Mutations in a minibinder against PqqD

A tryptophan in a loop of PqqD, the peptide chaperone of pyrroloquinoline quinone biosynthesis, marked a binding site spanning strands and helices. An 89-residue minibinder was modelled across this surface. All structures and binding effects described here were predicted by computation, and none was measured.

Target sequence: MTATVRSRAIVSMQSRPVLQRHVRLQYDGVREAWALLSPEKIFWPNEVSLDILRLCNGRHNVAQMIALLADQYAAEQEEIAPDISAFLQEWSDKFLVSL

Starting binder sequence: SFKALFKSKDLTKEQRKLARKTYKLVMKAWKEYKAKGEDDEELEEKIAKLIMKLYKLYQIGSKGYKPKGEAHPSLKRLAKRAEERRKNQ

Modelled complex:
């Protein structure tokens, strides 16, 4: 028996990712780096990961996020879409982002 | 991990004890939150507040740690484009 099994949320272009409320994105002045604080560990995402995480505020669906990031990095949307989708799926699987 | 605080040389004995107590509260609340299907807003807020208490101790007890920004293996193409932009500045 397991009481904690849940359905895996699957990322789609219409998903609206939001950082979970139990997670905090926090600047660490001592270490001069951004920390993502979670119940089990601290993550130290790099600039690219941070750009994605900063868009996880419920104001953008994934398609819009891809378009914004493609413009920011002067990249083709089709080139980076699989990367962004895979990143969001992994963070959803870790209970860090809701879709 | 926050468990490193339990034996940190940079914390006092009382601070290590507080870290251990707070960590247990975080894990208890986290287990309860997952059992409720992860949609309890009051529990989410409680977890976040407890994590911030642990994090304040972490800033003291791990101050020698210098993290590198962690590259994410799924972001290879975006990371390559980001690097190309930096080189062209």

The binder's first three helices lay around the target's Pro39 and its flanking strands. A long binder loop passed over target Trp44, and the fourth helix began at target Asp83. Below, mutated residues always belong to the binder, and their contact partners to the target.

1. The first design had proline in place of Lys13, a second-helix residue without steady contacts, and asparagine in place of loop residue His72, which touched Phe87 and hydrogen-bonded to Glu90. It scored about the same as the start, which was retained. Asn72 kept both contacts, suggesting that an amide could substitute for the ring.

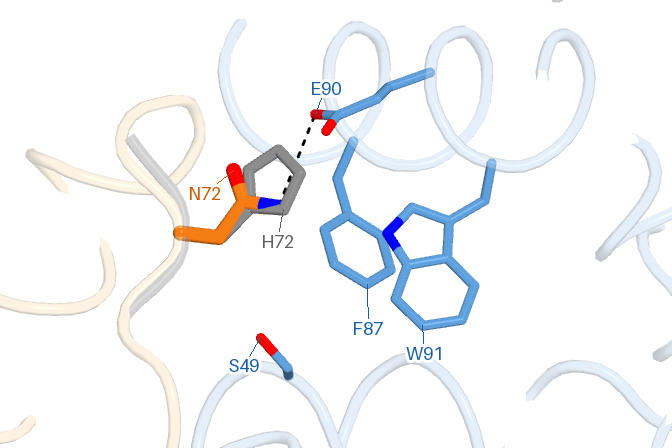
Asparagine (orange) in place of His72 (gray), with target Phe87 and Glu90 in blue. Only one of the repeated predictions is pictured each time, with dashes for its possible hydrogen bonds; some don't hold up in repeat predictions, and the text doesn't count them.

2. The loop received tyrosine in place of Gly69, which grazed Trp44, and methionine in place of Leu75, which sat among Val48, Ser49, Ile52, Asp83 and Phe87. Predicted affinity hardly changed. Tyr69 rested on Trp44, and Met75, also hydrophobic, kept all of leucine's partners except Ser49.

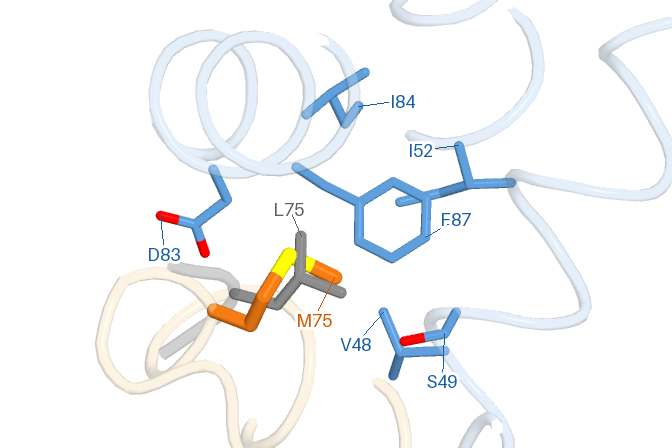
Methionine in place of Leu75, with target Val48, Ile52 and Phe87.

3. This design put tryptophan in place of Phe2, which met Ile42 from the first helix, and glutamine in place of loop residue Glu38, which touched Phe95 and formed a salt bridge with Arg6. It outperformed the start in silico and became the best design so far. Trp2 added contacts with Glu40 and Lys41 and hydrogen bonds to the backbone of Ser38 and Pro39, while Gln38 only brushed Arg6. The indole's hydrogen-bond donor may have helped, but neither mutation was tested alone.

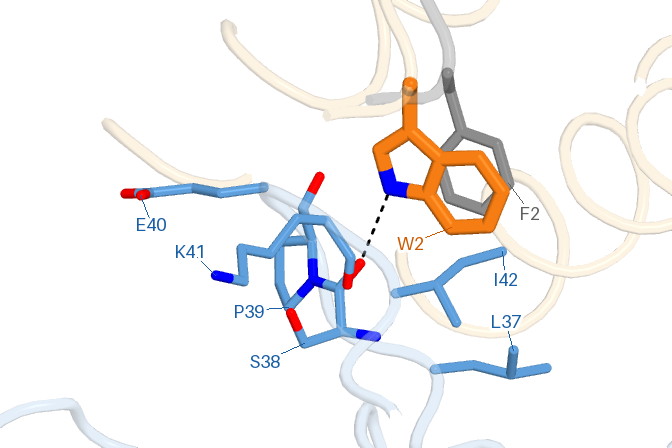
Tryptophan in place of Phe2, with target Ser38, Pro39 and Ile42.

4. Next came tyrosine in place of that Trp2 and asparagine in place of Glu70, whose backbone paired with Trp44 and Asn46 from the loop. The result was expected to be a weaker binder. Tyr2 lost the bond to Pro39, and Asn70 barely reached Asn46. Loss of the backbone pairing was a plausible cause.

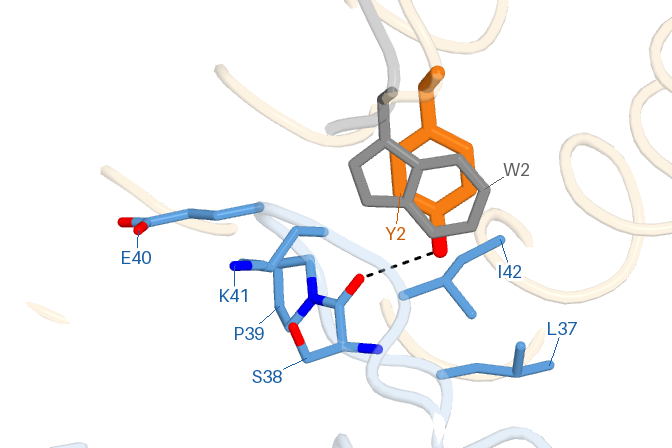
Tyrosine in place of Trp2, with target Ser38, Pro39 and Ile42.

5. Valine in place of Lys34, which paired with Glu40 and touched Phe95 from the second helix, accompanied tryptophan in place of Gln38, near Arg6. The pair underperformed in silico. Val34 made no steady contact, and Trp38 settled against His22 and Phe95. Binder Trp30 lost its hold on Glu40 and Phe95, perhaps displaced by the new ring.

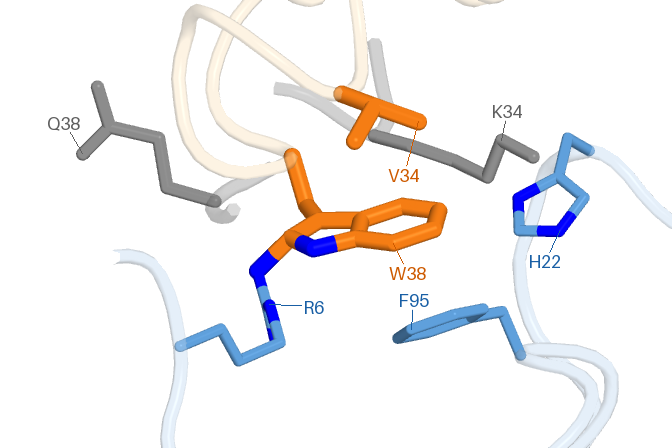
Tryptophan in place of Gln38 and valine in place of Lys34, old binder overlaid on the new pose, with target His22 and Phe95.

6. The third helix took methionine in place of Ser62, whose backbone bonded to Arg31, and the fourth took isoleucine in place of Arg81, which touched Ala75 and formed a salt bridge with Glu79. This design was superior by the score and was carried forward. Met62 kept the bond, Ile81 lay against Ala75 and Glu79, and binder Gln59 gained a hydrogen bond to Arg31. Methionine's helical preference or isoleucine's nonpolar packing could have contributed.

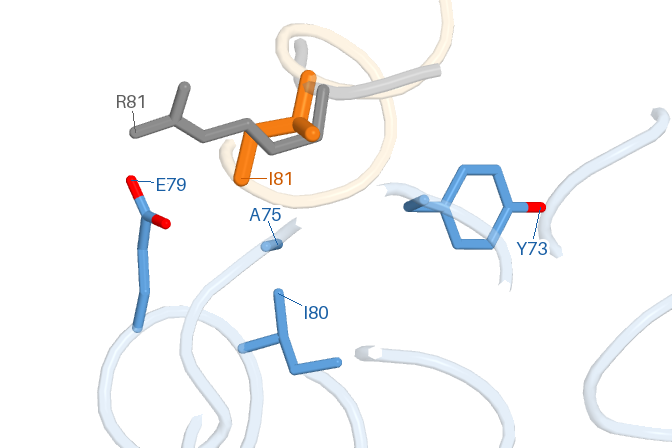
Isoleucine in place of Arg81, with target Ala75 and Glu79.

7. Histidine in place of Ser74, which touched Ala86, was combined with asparagine in place of Leu75, the loop's contact with Ile52 and nearby residues. These mutations were expected to reduce affinity. His74 stayed on Ala86, while Asn75 hydrogen-bonded to Ser49 but left Ile52 and Asp83. A polar amide probably suited this largely hydrophobic patch less well than leucine or methionine.

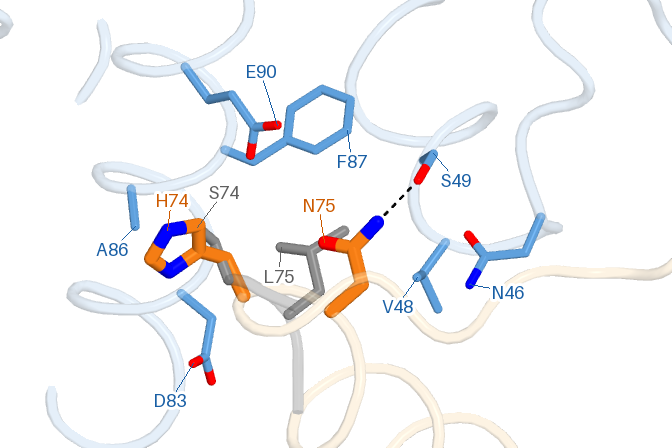
Asparagine in place of Leu75 and histidine in place of Ser74, with target Ser49, Ala86 and Phe87.

8. The loop was given lysine in place of Tyr65, which leaned on Trp44, and proline in place of Gly69, which skimmed Trp44 through Asn46. The design was level with the best design so far. Lys65 left Trp44 but bonded to Arg31 through its backbone, and Pro69 met Asn46, possibly an even exchange.

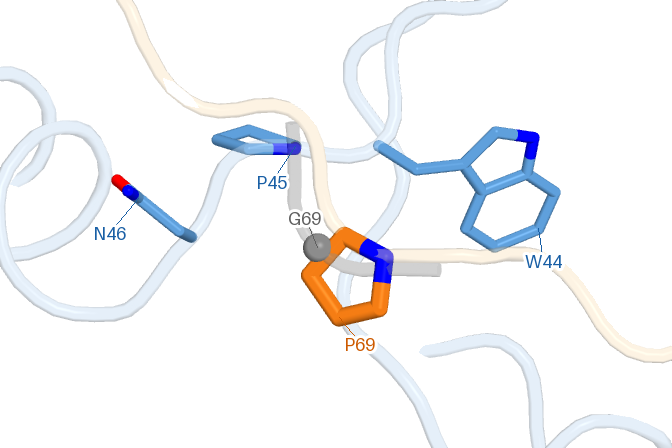
Proline in place of Gly69, with target Trp44, Pro45 and Asn46.

9. Leucine in place of Tyr33, which bonded to Gln20 and touched His22 from the second helix, came with aspartate in place of Gln38, near Arg6. The score was essentially unchanged. Leu33 touched His22 and Phe95, perhaps offsetting the lost hydrogen bond, and Asp38 remained peripheral.

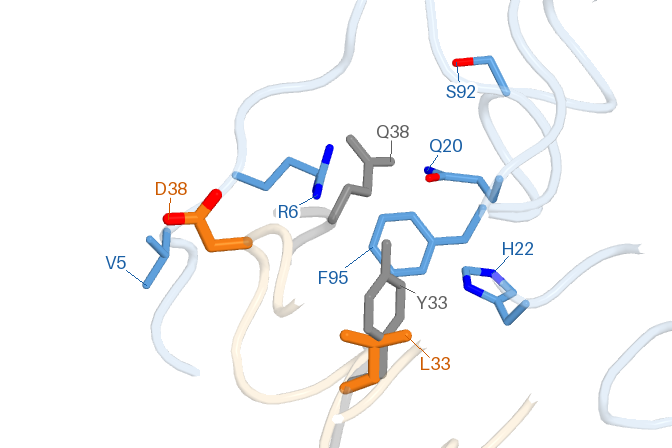
Leucine in place of Tyr33 and aspartate in place of Gln38, with target Arg6, His22 and Phe95.

10. This design had isoleucine in place of Val26, which rested on Pro39 from the second helix, and asparagine in place of Ala79, which grazed Val48 from the fourth. It was expected to be a stronger binder, and both mutations were kept. Ile26 stayed on Pro39, and Asn79 gained a hydrogen bond to Asn46. Either fuller packing on the proline or the new bond could explain the gain.

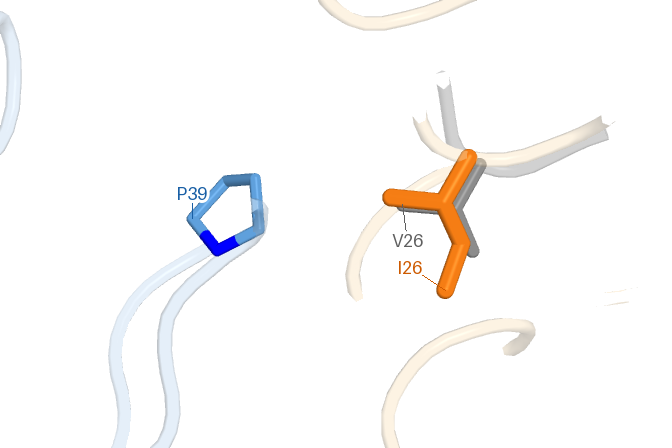
Isoleucine in place of Val26, with target Pro39.

11. Arginine in place of Lys34, the partner of Glu40 and Phe95, was paired with alanine in place of Met52, which touched Arg24 from the third helix. The design performed comparably in silico. Arg34 kept only Phe95 and Ala52 had no steady partner, so the salt bridge and the Arg24 contact appeared dispensable.

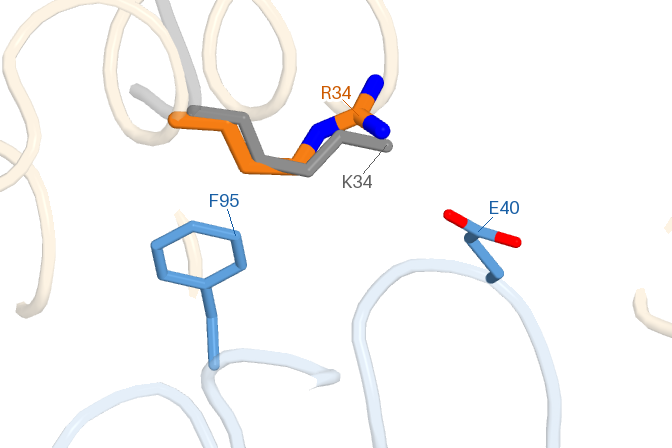
Arginine in place of Lys34, with target Glu40 and Phe95.

12. The third helix received phenylalanine in place of Tyr58, which lay against Arg31, Ile42 and Trp44, and asparagine in place of Gln59, which bonded to Arg31. The pair was expected neither to help nor to hurt. All these contacts persisted, and Phe58 added a backbone bond to Arg31, suggesting that the tyrosine hydroxyl mattered little.

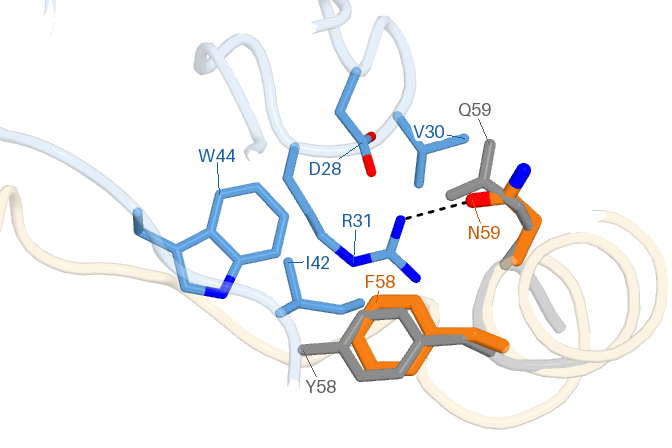
Phenylalanine in place of Tyr58 and asparagine in place of Gln59, with target Arg31, Ile42 and Trp44.

13. Histidine in place of Trp2, which bonded to Ser38 and Pro39, accompanied methionine in place of Lys34, which paired with Glu40. Predicted affinity stayed about the same. His2 touched only Ile42 and Met34 only Phe95. A new bond from binder Tyr23 to the Glu40 backbone may have compensated.

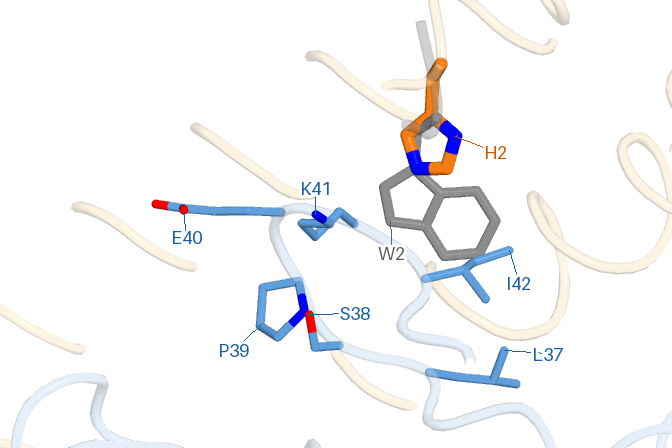
Histidine in place of Trp2, with target Ser38, Pro39 and Ile42.

14. Phenylalanine in place of the same Trp2 was tested with arginine in place of Ala82, which touched Tyr73 from the fourth helix. The design roughly matched the best design so far. Phe2 kept its packing without the hydrogen bonds, while Arg82 added Val48 and a salt bridge with Glu47. The effects may have cancelled, or both may have been small.

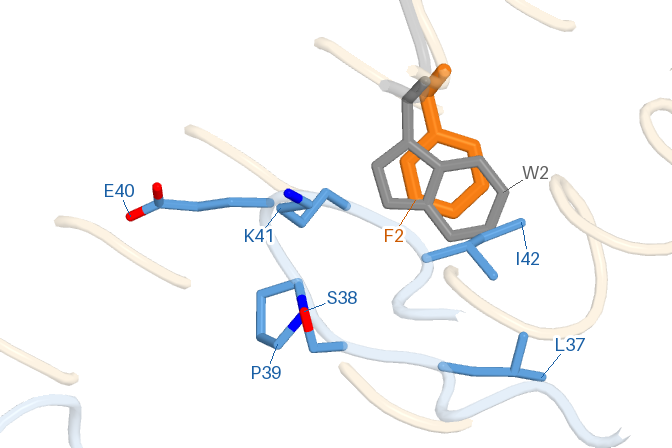
Phenylalanine in place of Trp2, with target Glu40, Lys41 and Ile42.

15. Leucine in place of Lys36, a second-helix residue without steady contacts, came with aspartate in place of Glu70, the backbone partner of Trp44 and Asn46. The pair was neutral by the score. Asp70 preserved the pairing that asparagine had lost, hinting that an acidic side chain helped position the loop.

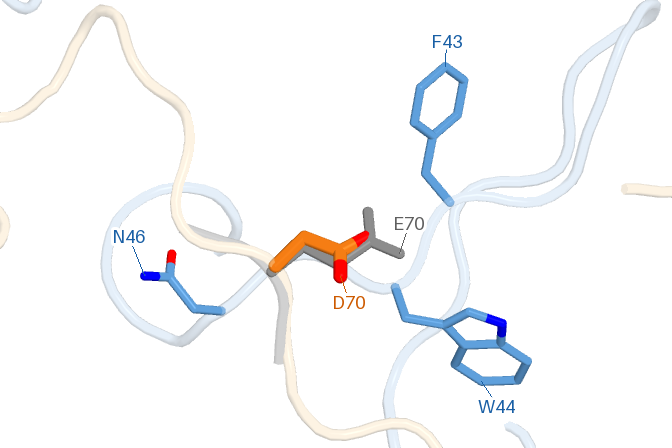
Aspartate in place of Glu70, with target Trp44 and Asn46.

16. This design put leucine in place of loop residue Pro67, which touched Arg31 and Trp44, and lysine in place of Leu78, which sat against Val48, Tyr73 and Ile84 and made a backbone bond to Asp83. It was inferior by the score. Leu67 kept both partners, but Lys78 merely touched Asp83, probably because the hydrophobic pocket could not accommodate a charge.

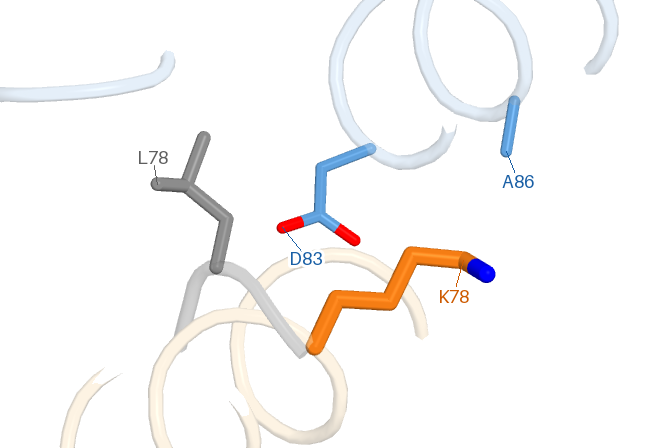
Lysine in place of Leu78, old binder overlaid on the new pose, with target Asp83 and Ala86.

17. The loop took methionine in place of His72 and phenylalanine in place of Ser74, both of which had touched Phe87 and hydrogen-bonded to Glu90. The mutations were expected to hurt binding. Met72 reached Phe43, Pro45, Phe87 and Trp91, and Phe74 covered Ala86, Phe87 and Glu90. The added packing apparently did not make up for depriving the carboxylate of both hydrogen bonds.

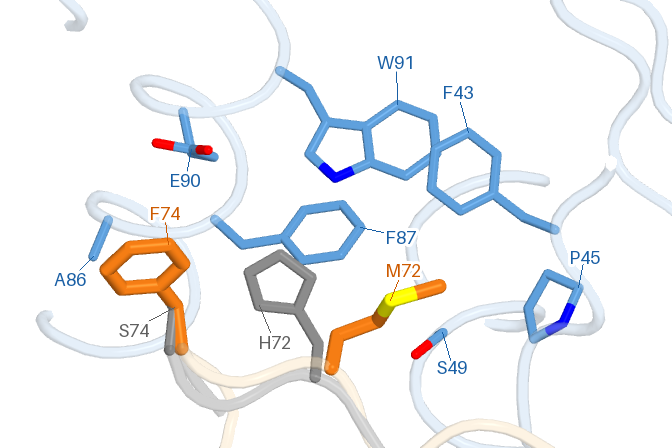
Methionine in place of His72 and phenylalanine in place of Ser74, with target Phe87, Glu90 and Trp91.

Design 10 was the best overall, carrying Trp2, Ile26, Gln38, Met62, Asn79 and Ile81. It far outperformed the start in silico, and its interface was predicted with confidence.

Final binder sequence: SWKALFKSKDLTKEQRKLARKTYKLIMKAWKEYKAKGQDDEELEEKIAKLIMKLYKLYQIGMKGYKPKGEAHPSLKRLNKIAEERRKNQ

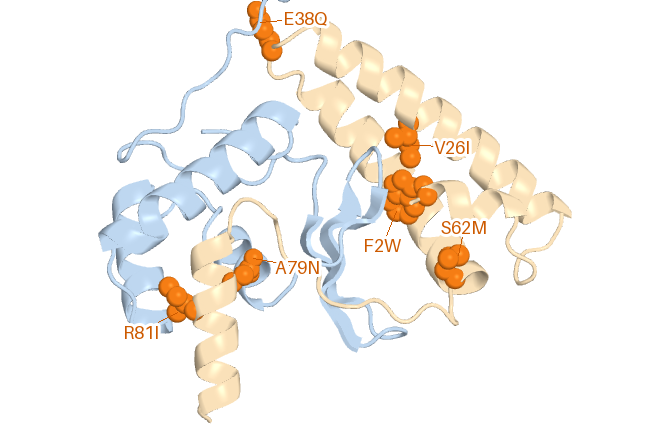
The final complex, with the target pale blue, the binder pale orange and side chains that differ from the start as orange spheres.

The predictions favored hydrophobic side chains at binder positions 75 and 78 against the target's helices, hydrogen-bonding ones at 72 and 74 facing target Glu90, and an acidic residue at 70 with its backbone paired to target Trp44 and Asn46. Aromatic residues at binder positions 2, 30 and 58 and an aliphatic one at 26 covered the target from Pro39 to Trp44. Binder Trp2 belonged to an improving pair, although histidine and phenylalanine were tolerated in other combinations. Gains also accompanied binder Met62 with Ile81, and Ile26 with Asn79.

Because mutations came in pairs, these individual roles remained inferences. The predictions disfavored designs that put polar or charged residues at binder positions 75 or 78, removed both hydrogen bonds to target Glu90, broke the loop's backbone pairing, or combined a bulky ring at 38 with valine at 34.